The target is a ParB/Sulfiredoxin domain-containing protein from Pseudomonadota.

Target sequence: MGDVAISNYNIVTLPVAQLRPSEEIELERAQMLAQVIAEEGRWTQPILVECSQSVIMDGHHRHFCATTLNLSFVPCVVLSYDDPNLDVTYWRDSTPVDVEQIIKAGLSGDLMKSKTTRHRLHVQLPSCSVDLNELK

Starting nanobody binder, numbered sequentially along its chain: QVQLQESGGGLVQAGGSLRLSCAASGYTVSSAKNGWYRQAPGKEREFVAAISREGDTAYADSVKGRFTISRDNAKNTVYLQMNSLKPEDTAVYYCAALVLDPSLKLYWGQGTQVTVSS

Backbone model:
């Protein structure tokens, strides 16, 4: 009988302005997503953020949405690249990514193309349901 | 200069076991996140297991309960104990290291072939 993996990741609310993108977004997709979030009135999928420099791991389109909706805060899960559940690969060939490249992009603002890296947790991520008025 | 050398692969019958080794030089295994990936012919490379600097481990669902990642700090070596092997475990296995200090550099080895016959 195999053990059931239990993840214990917390959602924290961070300033939108603190987050540093590492990849470009697809504008039309981001605009449509912003409309969906506005219609729902609630934020349900936290952004994955690196713990030391606040570089976005996953959620670049949602970060754009937060700016478009004039939110001051956004729900996040803060992770270390040391986390053994975190698997980071190139979308192109699923090979491991040089994480230094991701951090460098976030710090410099010289963004990688959209959908360059894939950050996956091999455990269930927490979800949330936060009223957008609480994020203003 | 960081180098990773895999060994221990080979041919084994389904239900059998193998232990892979990844001898590391140029960094201390306890100061990095170490992991194993595998790639079968015609398929994408996939995550298998990882061990953090603090010793916390994680596994892909397909190997949980059968594979164990470990390390020996004195030998500066990372291991993958593979039990209850199945034909779908046949792949080239690569070790990888994310060296977190002073930089977030990723290194990986040349790979070792594991073949599981039915």
């Amino acid at each position: 009988m195999g053990d059931v993996a239990i993840s214990n990741y917390n959602i924290v609310t961070l300033p939108v302005a603190q987050l540093r993108p590492s990849e470009e977004i697809e504008l039309e997709r981001a605009q449509m997503l912003a409309q969906v979030i506005a219609e729902e009135g609630r934020w349900t999928q936290p952004i994955l953020v690196e713990c030391s420099q606040s570089v976005i791991m996953d959620g670049h389109h949602r970060h754009f949405c937060a700016t478009t909706l004039n939110l001051s805060f956004v729900p996040c899960v803060v992770l270390s690249y040391d986390d053994p559940n975190l698997d980071v690969t190139y979308w192109r060939d699923s090979t491991p990514v040089d994480v230094e490249q991701i951090i460098k992009a976030g710090l410099s603002g010289d963004l990688m193309k959209s959908k360059t890296t894939r950050h996956r947790l091999h455990v269930q991520l927490p979800s949330c349901s936060v009223d957008l008025n609480e994020l203003k | 200069q960081v180098q990773l050398q895999e060994s221990g692969g080979g041919l084994v019958q389904a239900g059998g076991s193998l232990r892979l080794s990844c001898a590391a030089s140029g960094y201390t295994v306890s100061s990095a996140k170490n992991g194993w990936y595998r790639q079968a012919p015609g398929k994408e490379r996939e995550f298998v297991a990882a061990i953090s600097r603090e010793g916390d481990t994680a596994y892909a669902d397909s190997v949980k309960g059968r594979f164990t990642i470990s390390r020996d700090n004195a030998k500066n070596t990372v291991y993958l104990q593979m039990n209850s092997l199945k034909p779908e475990d046949t792949a080239v296995y690569y070790c990888a290291a994310l060296v977190l200090d002073p930089s977030l550099k990723l290194y990986w080895g040349q790979g070792t072939q594991v073949t599981v016959s039915s």

Every structure and effect described here is computed rather than measured.

Q: Does S52I strengthen or weaken the complex with the target?

A: It is predicted to weaken it, so the starting design remains the running best. In CDR2, S52 rests against target loop residues D82 and P84. With isoleucine, the binder docks differently and I52 meets target V16. A branched, hydrophobic side chain may fit poorly beside this acidic loop.

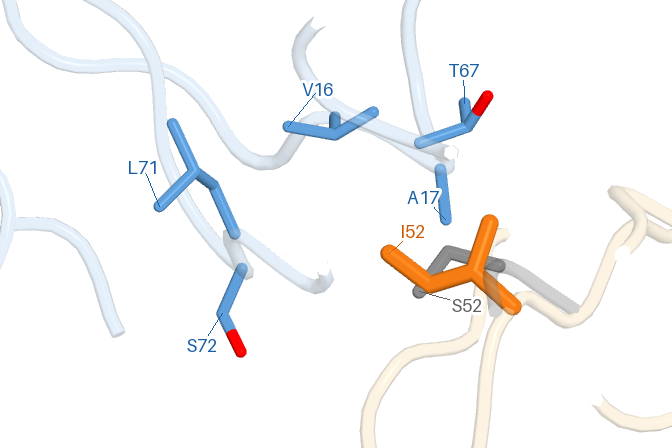
S52I near target V16 and A17, with the old binder laid onto the new pose, the old side chain gray, the new one orange and target residues blue. These views use one predicted model apiece and draw its polar contacts as dashes; the text goes by what most predictions agree on, which may be fewer bonds.

Q: Imagine a binder that differs from the running best only by S52K/D56L/L98M. How would its affinity compare?

A: Predicted affinity is far lower. Originally, S52 touches target D82 and P84, D56 grazes P84, and CDR3's L98 lies against target Y81 and V99. The variant cannot be placed reliably, and no single mutation can be blamed.

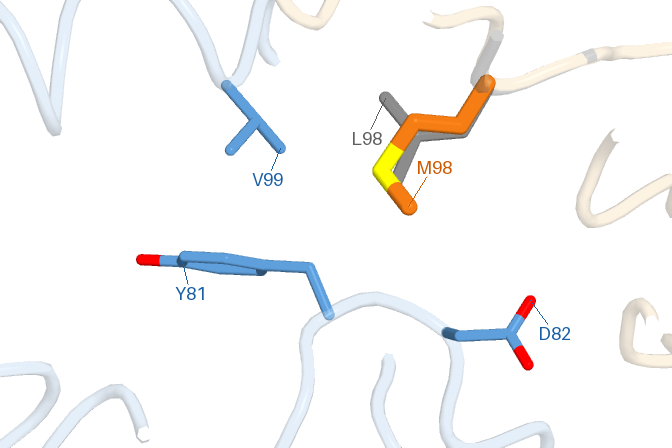
L98M overlaid on the earlier pose, beside target Y81, D82 and V99.

Q: Tighter or looser binding after A50G/R53Y/S103I?

A: Much looser, by prediction, with no dependable binding mode. In the running best, A50 touches target P84, R53 forms a salt bridge with target D82, and S103 skims target E100. Losing the charge pair is a plausible cause, though this round does not isolate it.

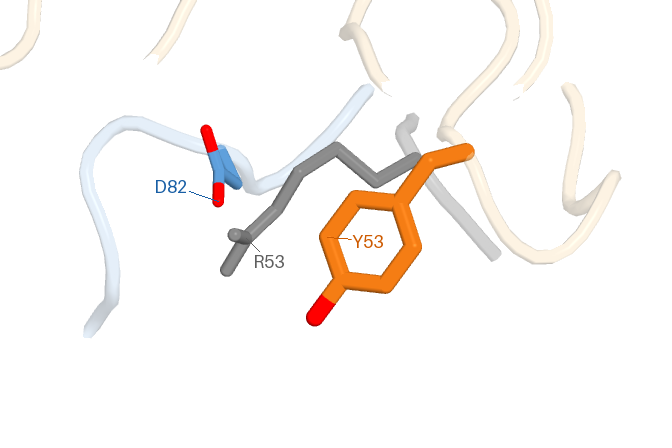
R53Y beside target D82.

Q: Is this binder improved by A50W/L98G/L104I?

A: It appears not; predicted binding worsens greatly, and the docking becomes uncertain. Tryptophan may crowd target P84 where A50 fits, while glycine removes the side chain that meets target Y81 and V99. Any effect at binder position 104, beside target V99 and E100, cannot be separated out.

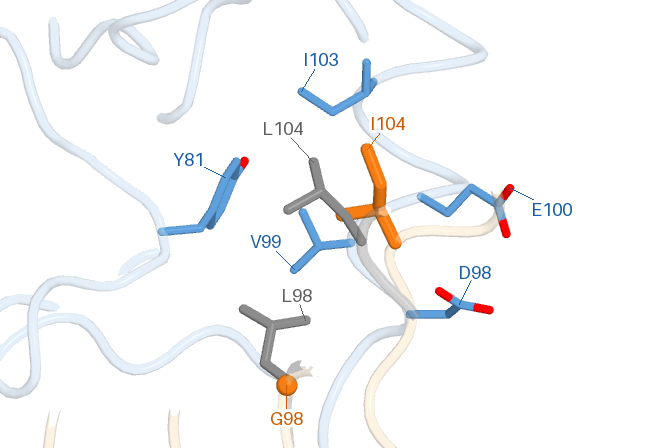
L104I and L98G overlaid on the earlier pose, near target Y81, V99 and E100.

Q: Rank L106Q against the running best: which binds the target more strongly?

A: The variant is predicted to be stronger and becomes the running best. CDR3's L106 touches target P96 and V97, whereas glutamine keeps only P96. A polar side chain may suit this loop, but the contacts do not explain the gain.

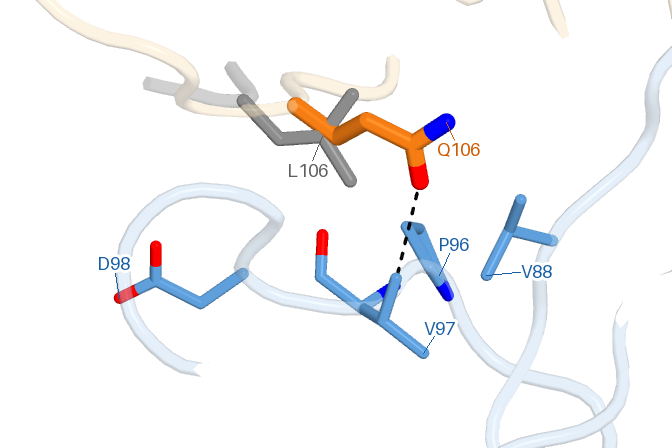
L106Q among target V88, P96, V97 and D98.

Q: Is L100N a gain or a loss for binding, in your view?

A: The prediction is a wash, so leucine stays. CDR3's L100 touches target D82, while asparagine finds no steady partner. Meanwhile, binder S103 gains a hydrogen bond to target E100, and binder L104 trades packing against target E100 for Y81. The leucine contact seems dispensable.

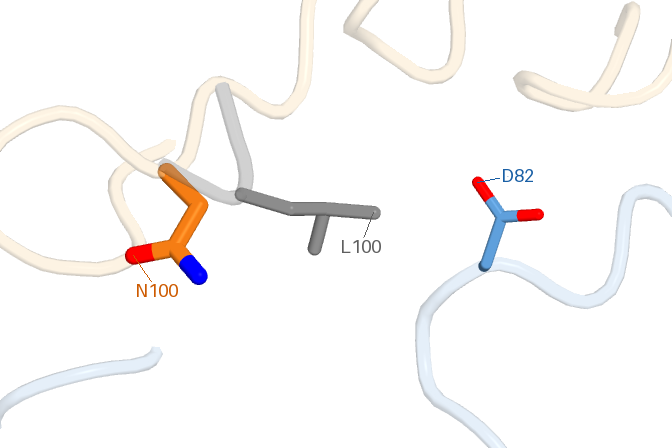
L100N beside target D82.

Q: Does A58T/Y59W/L104I strengthen or weaken the complex?

A: It weakens the modelled complex. In CDR2, T58 keeps alanine's contacts with target P84 and N85 and adds a hydrogen bond to N85, while position 59 has no steady contact either way. I104 retains backbone hydrogen bonds with target V99 and E100 but stops packing against E100, which binder S103 now touches. Binder F47 loses target D87, and binder L98 loses V99. The lost packing may outweigh the additions.

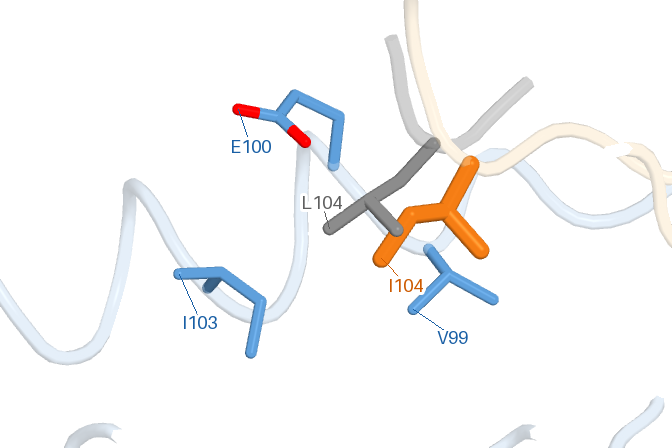
L104I beside target V99, E100 and I103.

Q: Imagine the running best with only R53Y changed. How would its affinity compare?

A: Computed affinity is far lower, and no trustworthy pose emerges. CDR2's R53 holds target D82 through packing, a backbone hydrogen bond and a salt bridge. Tyrosine cannot supply the positive charge, which probably matters here and could also account for the earlier A50G/R53Y/S103I result.

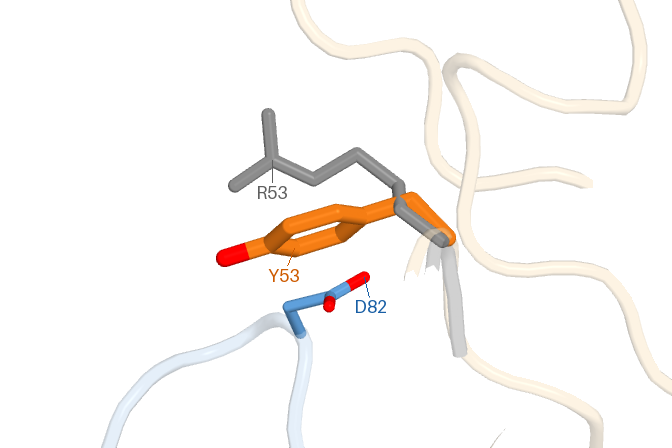
R53Y overlaid on the earlier pose, beside target D82.

Q: Tighter or looser after A50M/S52K?

A: Far looser binding is expected, and the binder has no clear placement. A50 and S52 both sit against target P84, with S52 also touching D82. Two long side chains may overfill this space, even though lysine's charge complements aspartate.

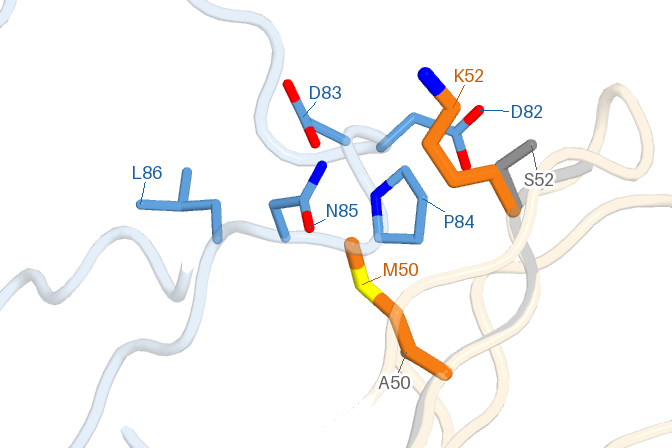
S52K and A50M overlaid on the earlier pose, along target D82 to L86.

Q: Is the binder improved by L98A?

A: Apparently not; predicted binding falls sharply. L98 nestles against target Y81 and V99, whereas alanine makes no lasting contact. This lone mutation suggests that the hydrophobic patch needs a side chain long enough to reach it.

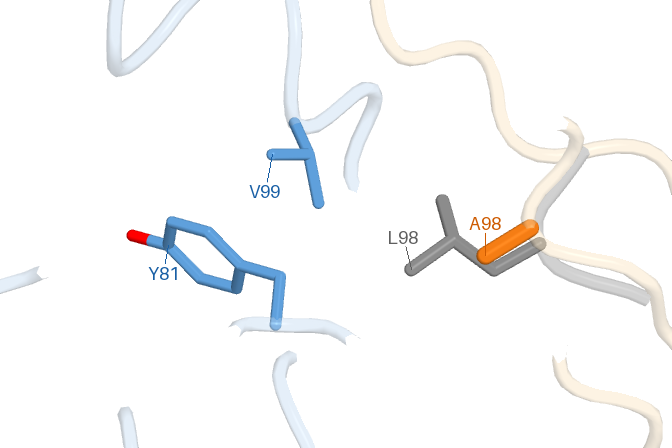
L98A beside target Y81 and V99.

Q: Which binds more strongly, K33F/E54K/L104I or the running best?

A: The running best, by a wide predicted margin. CDR1's K33 hydrogen-bonds to the backbone of target Y81, D83 and L86, which a phenylalanine ring cannot do. Binder E54 only brushes target D82, and L104 bonds through its backbone to target V99 and E100. K33F is thus the leading suspect, but the variant has no reliable pose and its mutations are not separated.

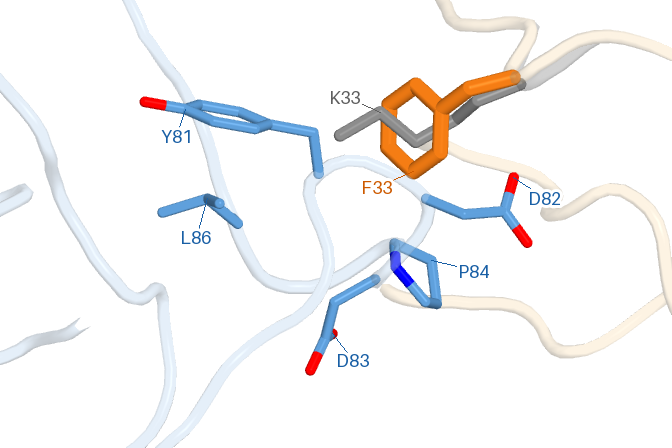
K33F overlaid on the earlier pose, near target Y81, D83 and L86.

Q: Would you call D56S/A58G a gain or a loss?

A: A predicted gain, and both mutations join the running best. In CDR2, position 56 grazes target P84 before and after, while G58 touches target P84 and N85 more lightly than alanine does. Less bulk, or less negative charge near an acidic loop, may help, but no new contact explains the result.

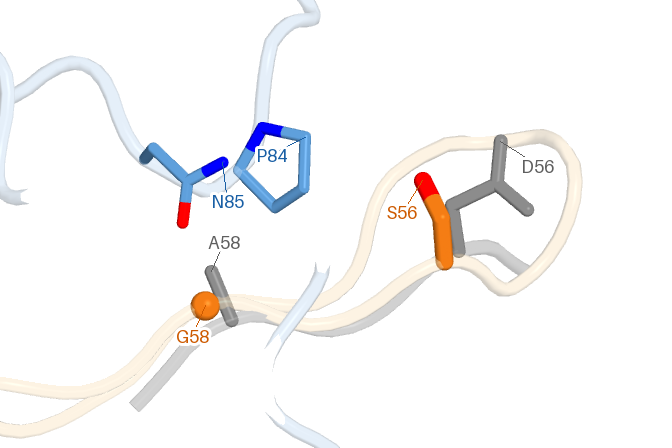
A58G and D56S beside target P84 and N85.

Q: Does K33F/T57I strengthen or weaken the complex?

A: It greatly weakens the predicted complex, leaving its geometry unresolved. Binder T57 only skims target P84 and N85, so losing K33's hydrogen bonds to the target backbone is the likelier cause. Both K33F variants fare badly, although neither tests that mutation alone.

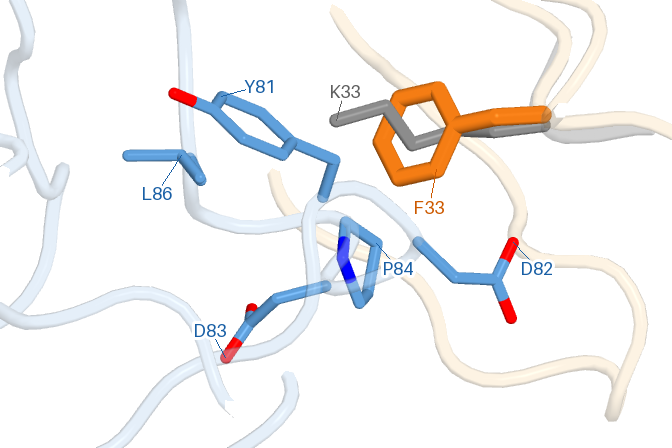
K33F overlaid on the earlier pose, beside target Y81 to P84 and L86.

Q: Imagine adding G58R/L100I/K105H to the running best. How would affinity compare?

A: It is predicted to be far lower, with no convincing pose. Arginine may crowd target P84 and N85, which G58 just reaches. Histidine, mostly neutral, would likely give up K105's salt bridges to target D98 and E100. L100's contact with target D82 may change too, so the cause stays open.

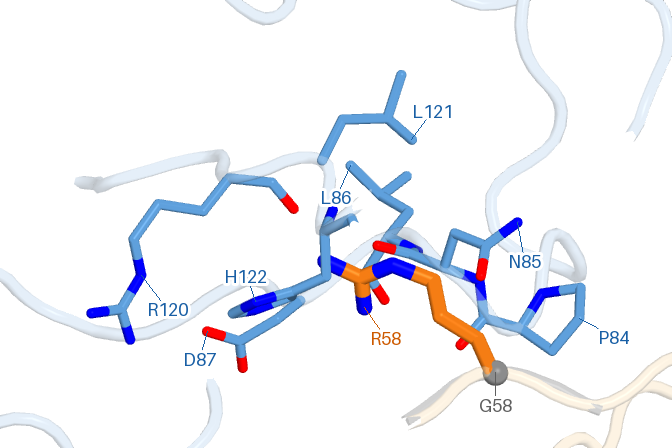
G58R overlaid on the earlier pose, near target P84, N85, D87 and H122.

Q: Tighter or looser binding after L104Y?

A: Neither, really, in the prediction, so leucine stays. Tyrosine preserves the backbone hydrogen bonds with target V99 and E100 and the packing against V99, losing only the packing against E100. This CDR3 position seems to work largely through its main chain.

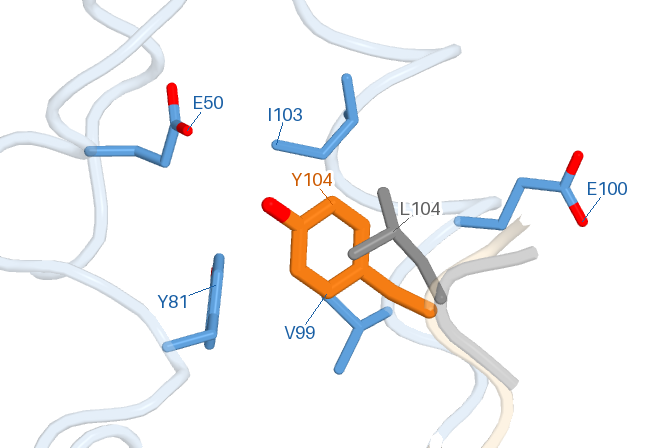
L104Y near target Y81, V99, E100 and I103.

Q: Is this binder improved by S52N/L104F?

A: It appears not; predicted binding is about the same, and neither mutation is kept. N52 retains serine's contacts with target D82 and P84 and adds a hydrogen bond to the D82 backbone. F104 reproduces leucine's contacts with target V99 and E100. Position 52 apparently tolerates a modestly larger polar residue.

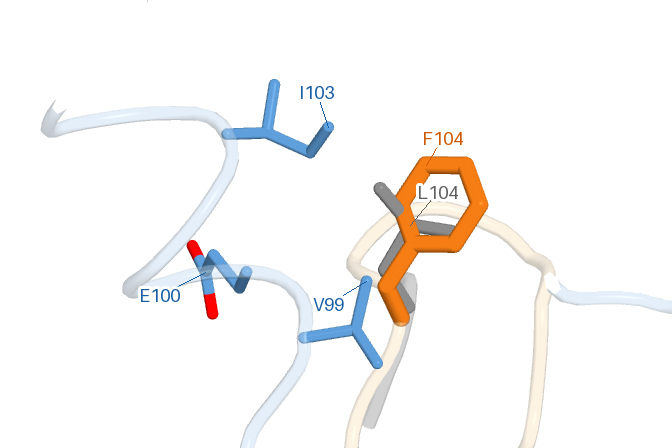
L104F beside target V99, E100 and I103.

Q: Rank E54S/L100K/D101L against the running best: which binds more strongly?

A: The variant is computed to be stronger and becomes the running best. Binder position 54 still grazes target D82, position 100 leaves D82 to brush target E100, and position 101 still has no steady contact.

Elsewhere in CDR3, S103 gains packing against target E100 and K105 against target D98, while Q106 adds a main-chain hydrogen bond with target V97. Binder L98 and L104 lose packing against target V99 and E100, respectively. Removing two acids and adding a lysine plausibly suits this acidic surface, though no single mutation can take the credit.

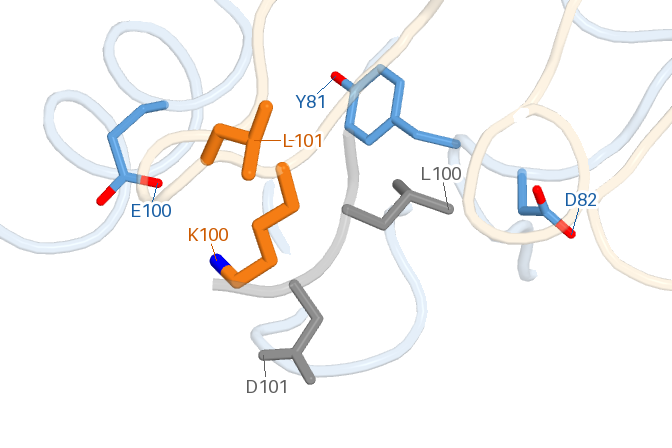
L100K and D101L near target Y81, D82 and E100.

The best design overall carries E54S/D56S/A58G/L100K/D101L/L106Q. It has a confidently modelled interface and is predicted to bind far better than the start.

Final sequence: QVQLQESGGGLVQAGGSLRLSCAASGYTVSSAKNGWYRQAPGKEREFVAAISRSGSTGYADSVKGRFTISRDNAKNTVYLQMNSLKPEDTAVYYCAALVKLPSLKQYWGQGTQVTVSS

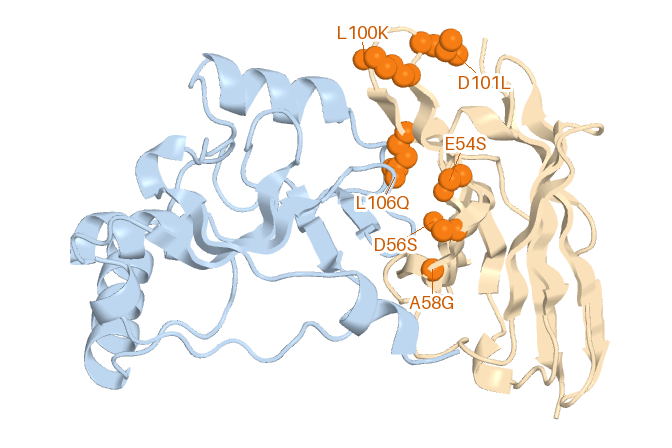
The whole final complex, with the target pale blue, the binder pale orange and side chains that differ from the start as orange spheres.

The predictions favor a binder that grips the target from Y81 to D87. Binder K33 donates hydrogen bonds to that backbone, R53 pairs with target D82, and L98 provides hydrophobic reach to target Y81. Near target P84, they favor compact binder residues: alanine at 50, serine or asparagine at 52, and serine at 56 together with glycine at 58.

Along target P96 to E100, they favor glutamine at binder position 106, probably lysine at 105, and backbone pairing at 104, where leucine, tyrosine and phenylalanine all appear acceptable. Untested framework residues complete the interface: Y37 and F47 meet target D87, E44 pairs with target R118, and W108 meets target S94 and P96.

Less negative charge around the binder's contact loops also seems helpful. The predictions argue against aromatic replacements for K33 or R53, shortening L98, isoleucine at 52, and probably any long side chain crowded against target P84.